Student: The target is the UPF0102 protein DXB54_11040 from Eubacteriales: MDNKRTIGREKEQIAAEYLCGKGYEILERNFNCRLGEIDIIAREKESNTLVFCEVKYRSSLHYGDPLEAVTPEKIRHICRAAGYYYTYKCGGKQQPCRFDCIAVYGDGSIRHVKDAFGYR

The starting nanobody, numbered sequentially, is: QVQLVESGGRLVQTGGSLRLSCAASGDVDSVNIEGWFRQAPGKEREFVAAIFVADGITYYADSVAGRFTISRDNAKNTVALQMNSLKPEDTAIYYCAADAFFRGGRTPIYWGQGTQVTVSS

A model of the two together, with the target as the first chain:
Amino acid sequence: MDNKRTIGREKEQIAAEYLCGKGYEILERNFNCRLGEIDIIAREKESNTLVFCEVKYRSSLHYGDPLEAVTPEKIRHICRAAGYYYTYKCGGKQQPCRFDCIAVYGDGSIRHVKDAFGYR
Amino acid sequence: QVQLVESGGRLVQTGGSLRLSCAASGDVDSVNIEGWFRQAPGKEREFVAAIFVADGITYYADSVAGRFTISRDNAKNTVALQMNSLKPEDTAIYYCAADAFFRGGRTPIYWGQGTQVTVSS
Repeated sequence: MDNKRTIGREKEQIAAEYLCGKGYEILERNFNCRLGEIDIIAREKESNTLVFCEVKYRSSLHYGDPLEAVTPEKIRHICRAAGYYYTYKCGGKQQPCRFDCIAVYGDGSIRHVKDAFGYR
Repeated sequence: QVQLVESGGRLVQTGGSLRLSCAASGDVDSVNIEGWFRQAPGKEREFVAAIFVADGITYYADSVAGRFTISRDNAKNTVALQMNSLKPEDTAIYYCAADAFFRGGRTPIYWGQGTQVTVSS
């Protein structure tokens, strides 16, 4: 089912608004470097955690594990882009960090999986 | 738990070359990224170059791209920074760094003591 015209350019906006409502500060959207891409980089204010988010669109007709949409190769690219961001853009300052996955469904609902995968 | 020792910093002329070396010891199997940062007088520490230990992919700050090359000897746990076409603006204390990114989201980073590079005009 391909209802991407309504969600296609706004799925990340929906995820960003969700995160802001949950006490996150959005630091970057669509971060891109030679090593990879990260859809949203945010700070979880309560824990001061740097959070690298992968945002996925899912049909509302079929719910599945958000992690099944993230291949091992995609995870490696996300991890490389996170390493680049952490060392180059953040100056390597020691801080907790985490990789999350956010599924945005066609009906606008959200499934947020914290700590969805580890660094590899 | 990781100790880093830099060497090779010295005075060089503009346009010259210099090679820095960093030896890592301790819990080196936990290290995912190694790199170099630098700090000029009165400025904050800034990123220079990094290398991913597992696959050797490298990346550089824009200010040094094309002039500096980072490399790693996996057997010796040694990282080098070859610096060519040096400019007075490259004058700084250069620090080796190691990032032990691991499952659970912590990012401990280890620093060496630094080695001085001075580029005379």

Where does it sit?

Tutor: On the target's helix bearing Arg80, Tyr86 and Thr87, its Cys97 strand, and loops around Leu35, Gln94 and Tyr119. All structures and binding outcomes here are computed, not measured. Edited residues are the binder's; the partners they touch are the target's.

Student: The first candidate changes Ala100 to Ser in CDR3, where alanine has no steady partner. Does predicted binding improve?

Tutor: No, it declines sharply, leaving no reliable pose. Contacts don't explain this; perhaps the hydroxyl disturbs the loop's shape.

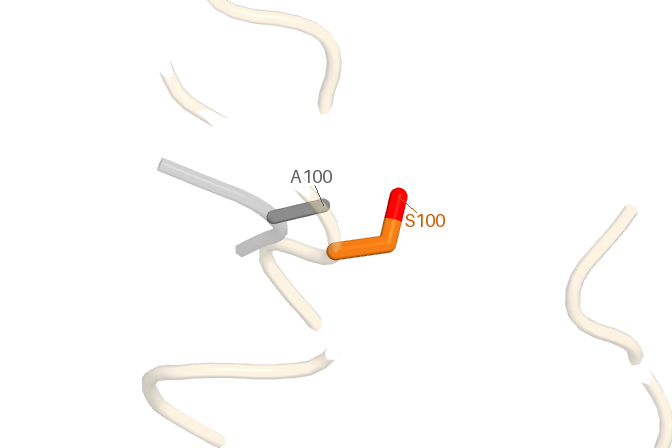
Ala100 to Ser overlaid on the earlier pose, with old side chains gray, new ones orange and target residues blue, though none is near enough to appear here. In every panel, a dashed line is a polar contact in that particular model; the text goes by what most predictions agree on, which may be fewer bonds.

Student: What is your estimate for Ile57 to Thr, Pro108 to Thr and Ile109 to Val? Ile57 rests on Arg80, Pro108 grazes Gln94, and Ile109 meets Gly92 and Gln94.

Tutor: Binding weakens greatly, by this estimate, with no dependable placement. Trimming both isoleucines may cost packing, but no edit is isolated.

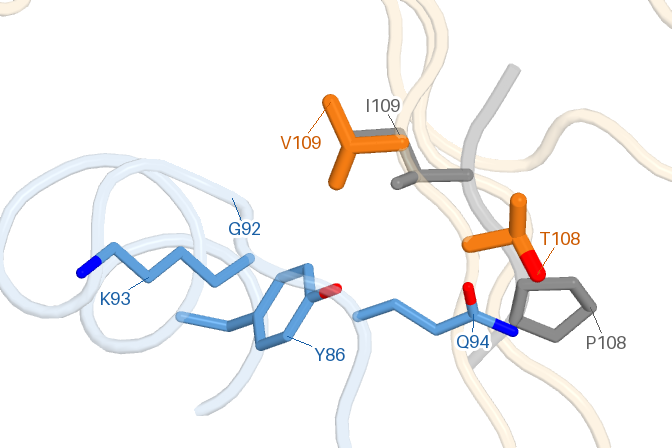
Ile109 to Val and Pro108 to Thr beside target Tyr86, Gly92 and Gln94.

Student: Should Tyr59 to Phe keep, gain or lose binding? This CDR2 tyrosine touches Leu35 and Tyr84, and hydrogen-bonds to Thr87 and Gly83's backbone.

Tutor: It is likely to gain, and becomes the best design so far. Phe59 gives up those bonds and lies against Leu35, Tyr84 and Thr87. Nonpolar packing seems sufficient here, though contacts shift elsewhere too, leaving the gain's cause uncertain.

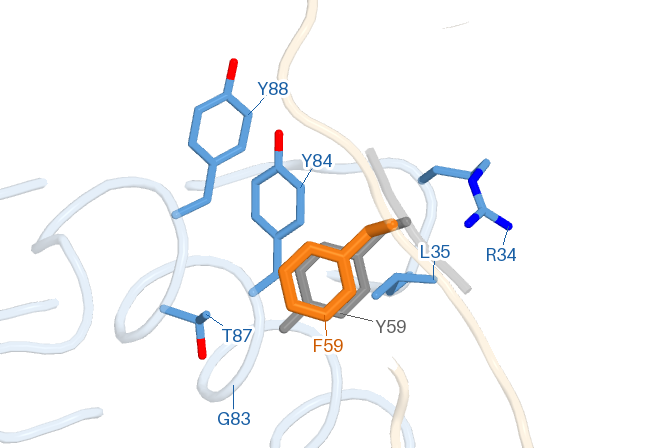
Tyr59 to Phe among target Leu35, Gly83, Tyr84 and Thr87.

Student: Do Asp99 to Ile, Pro108 to Ile and Ile109 to Thr improve on that? Asp99 hydrogen-bonds to Tyr86, Pro108 skims Gln94, and Ile109 touches Tyr86 and Gly92 through Gln94.

Tutor: Yes, predicted binding improves greatly, making this the best design so far. Ile99 covers Tyr86 and Thr87, while Ile108 only brushes Gln94. Thr109 hydrogen-bonds to Tyr86 and Gly92's backbone, and its own backbone bonds to Gln94. Binder Arg103 also reaches Asp115. Replacing a charge beside the aromatic ring and pairing polar groups could both help.

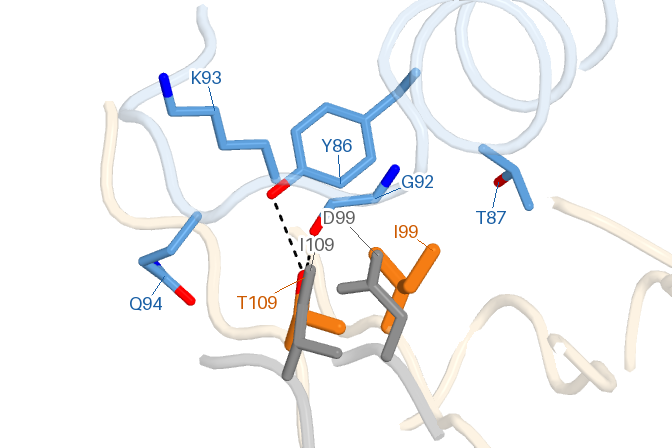
Ile109 to Thr and Asp99 to Ile near target Tyr86, Thr87, Gly92 and Gln94.

Student: How would you rate Ile57 to Val, Ile99 to Thr and Arg103 to Val? Ile57 touches Arg80, Ile99 covers Tyr86 and Thr87, and Arg103 forms a salt bridge with Asp115 while lying on Phe117 and Gly118.

Tutor: Estimated binding weakens. Val57 just grazes Leu35, Thr99 keeps only Tyr86, and Val103 has no stable partner. Losing the salt bridge and nearby backbone bonds is a plausible cause, though the edits are inseparable.

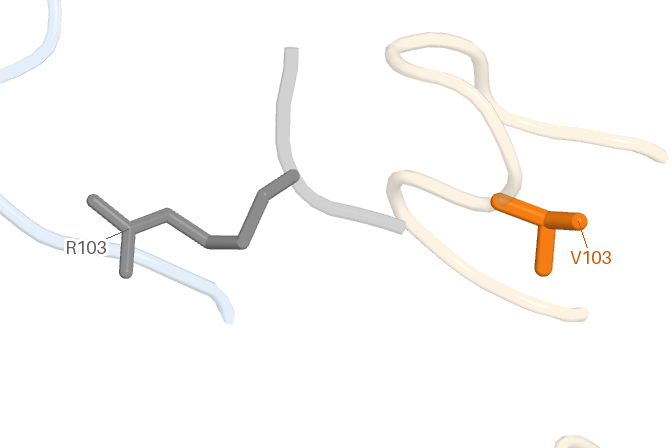
Arg103 to Val, with the old binder overlaid on the new pose and no target residue near enough to draw.

Student: In CDR1, Asn32 leans on Tyr119. What is expected from Asn32 to Asp?

Tutor: It likely keeps binding. The similarly shaped Asp32 retains that contact, suggesting charge matters little here.

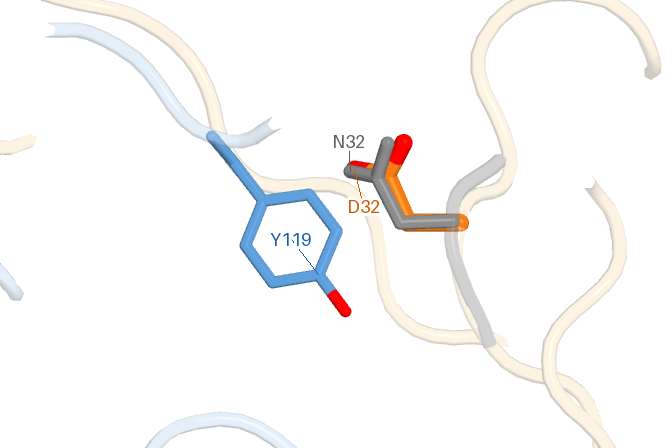
Asn32 to Asp beside target Tyr119.

Student: Does Phe59 to Val beat the best design so far? The ring spans Leu35, Tyr84 and Thr87.

Tutor: No, predicted binding is on a par. Val59 reaches only Tyr84, while binder Ile57 shifts from Arg80 to Leu35, perhaps compensating. The ring appears optional.

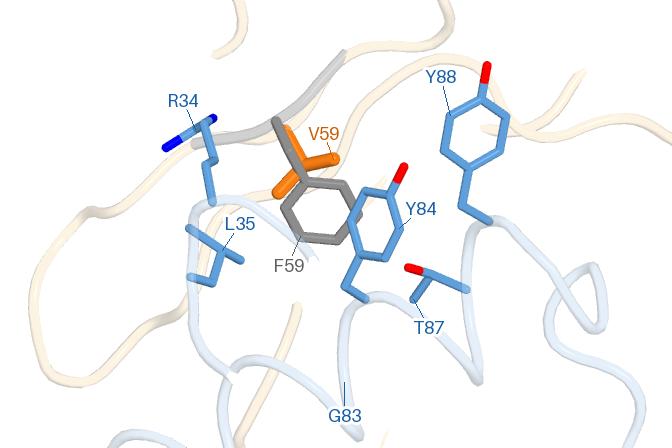
Phe59 to Val near target Leu35, Tyr84 and Thr87.

Student: Ile108 hardly reaches Gln94. Does Ile108 to Pro strengthen, weaken or preserve binding?

Tutor: It preserves it, by this estimate. Proline is equally peripheral, although binder Thr109 loses its bond to Tyr86. That points to positions 99 and 109 as the source of the earlier large gain.

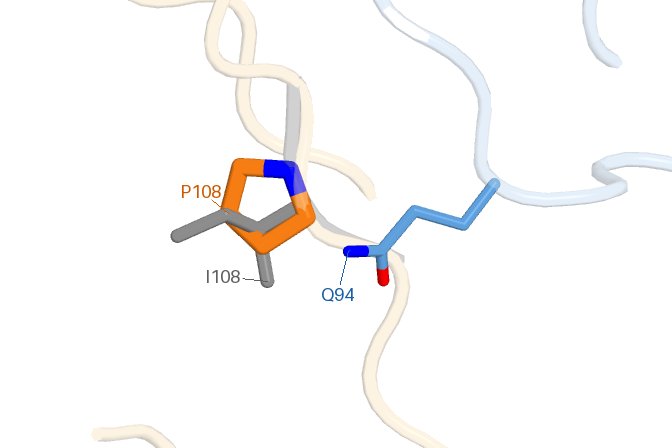
Ile108 to Pro beside target Gln94.

Student: What is expected of Phe59 to Leu, Ile99 to Leu and Thr109 to Asn? Phe59 spans Leu35, Tyr84 and Thr87, Ile99 covers Tyr86 and Thr87, and Thr109 bonds to Tyr86, Gly92 and Gln94.

Tutor: Binding likely holds. Both leucines release Thr87 but keep their other partners, and Asn109 reproduces threonine's hydrogen bonds. Retaining each position's chemistry seems enough.

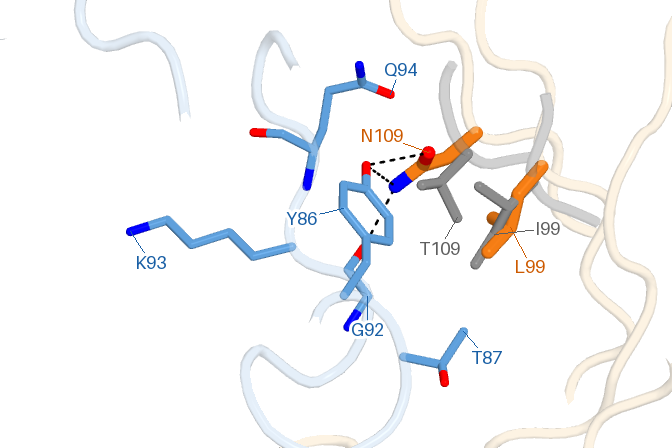
Thr109 to Asn and Ile99 to Leu near target Tyr86, Gly92 and Gln94.

Student: Is binding improved by Asn32 to Leu, Phe59 to Asn and Thr107 to Tyr? Asn32 touches Tyr119 and Phe59 its usual patch. Thr107 nestles against Tyr86 and Cys97, hydrogen-bonding through its backbone to Gln94 and also to Cys97's backbone.

Tutor: No, the prediction falls steeply. Leu32 keeps Tyr119, and Asn59 only Tyr84. Tyr107 extends to Gly83 and Tyr119 but loses threonine's bonds. Bulk at 107 or polarity at 59 may be responsible.

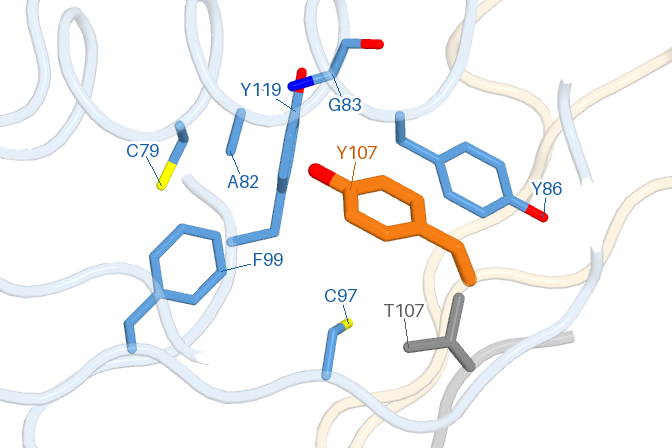
Thr107 to Tyr among target Gly83, Tyr86, Cys97 and Tyr119.

Student: What is your estimate for Ile108 to Val, at that glancing Gln94 contact?

Tutor: Predicted binding is preserved. Valine also just skims Gln94, so the missing carbon probably contributed little.

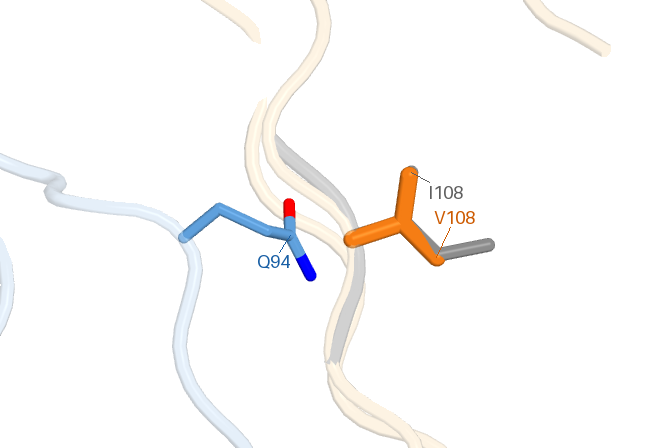
Ile108 to Val beside target Gln94.

Student: And Ile108 to Glu, putting a charge in the same spot?

Tutor: It is likely to keep binding. Glutamate scarcely meets Gln94 and presumably stays exposed to water.

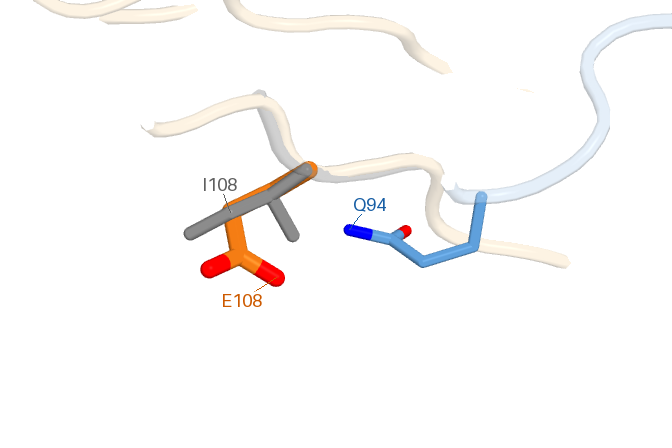
Ile108 to Glu beside target Gln94.

Student: Do Asp55 to Glu, Gly105 to Phe and Thr107 to Tyr improve matters? Asp55 forms a salt bridge with Arg80, Gly105 pairs backbones with Cys97, and Thr107 fits against Tyr86, Gln94 and Cys97.

Tutor: No, computed binding drops sharply. Glu55 keeps the bridge, but Phe105 merely brushes Pro96 and Cys97. Tyr107 touches the target's Phe52, Tyr86 and Cys97 without hydrogen bonding. The rings probably disrupt CDR3's close fit along the strand.

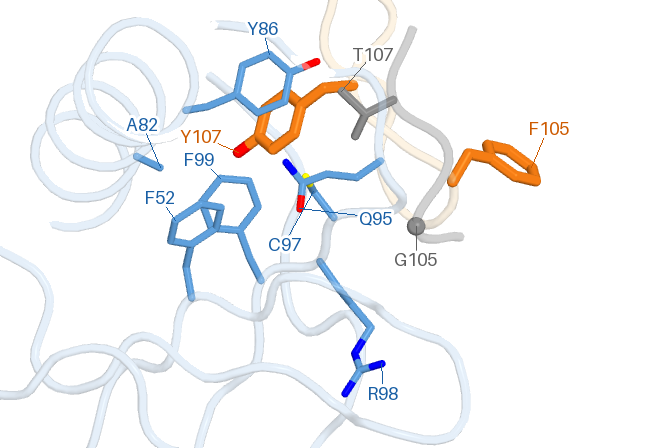
Thr107 to Tyr and Gly105 to Phe near target Phe52, Tyr86 and Cys97.

Student: How do you estimate Asp55 to Trp, Phe59 to Asp and Phe101 to Ile? Asp55 pairs with Arg80, Phe59 covers Leu35, Tyr84 and Thr87, and Phe101 contacts Tyr86, Cys97 and Tyr119.

Tutor: Binding weakens greatly, by this estimate. Trp55 spreads over Arg76, Arg80, Tyr119 and Arg120 without a salt bridge. Asp59 gains one with Arg34 and bonds to Tyr88, but leaves Leu35. Ile101 retains only Tyr119. The new contacts apparently cannot replace the lost charge pairing and aromatic packing.

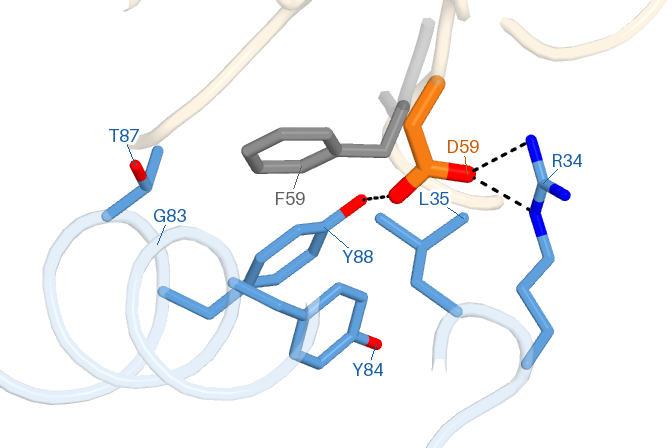
Phe59 to Asp near target Arg34, Leu35, Tyr84 and Tyr88.

Student: Should Asn32 to Asp, Phe59 to Tyr and Ile108 to Val keep, gain or lose binding? The old residues meet Tyr119, the Leu35 patch and, faintly, Gln94, respectively.

Tutor: They likely keep it. Asp32 and Val108 sit as their predecessors do, and Tyr59 restores the bonds to Gly83 and Thr87. Phenylalanine's earlier advantage may therefore depend on the surrounding sequence.

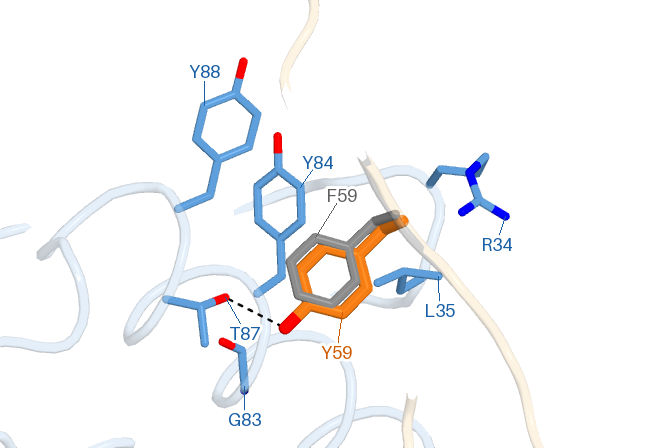
Phe59 to Tyr among target Leu35, Gly83, Tyr84 and Thr87.

Student: Which design is best overall?

Tutor: The one carrying Tyr59 to Phe, Asp99 to Ile, Pro108 to Ile and Ile109 to Thr. It has a confident modelled interface and far better predicted binding than the start: QVQLVESGGRLVQTGGSLRLSCAASGDVDSVNIEGWFRQAPGKEREFVAAIFVADGITFYADSVAGRFTISRDNAKNTVALQMNSLKPEDTAIYYCAAIAFFRGGRTITYWGQGTQVTVSS

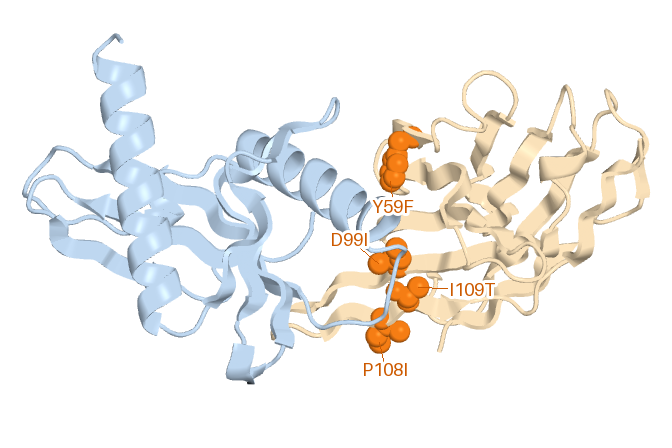
The final complex, with target pale blue, binder pale orange and side chains differing from the start as orange spheres.

Student: What does this target want from a binder?

Tutor: The predictions favor covering its helix with nonpolar side chains: a hydrophobic or aromatic residue at binder position 59, isoleucine or leucine at 99, and Phe101, supported by framework Phe37 and Phe47. They favor threonine or asparagine at 109 for the target's Gly92 loop, and compact Gly105 and Thr107 along its Cys97 strand. Binder Asp55 and Arg103 supply charges opposite target Arg80 and Asp115.

Position 108 is permissive, and 32 accepts aspartate. Avoid serine at 100. Bulk at 105 or 107, small polar residues at 59, shrinking 57 or 101, and removing either salt bridge also look unfavorable, though that evidence comes only from combined edits.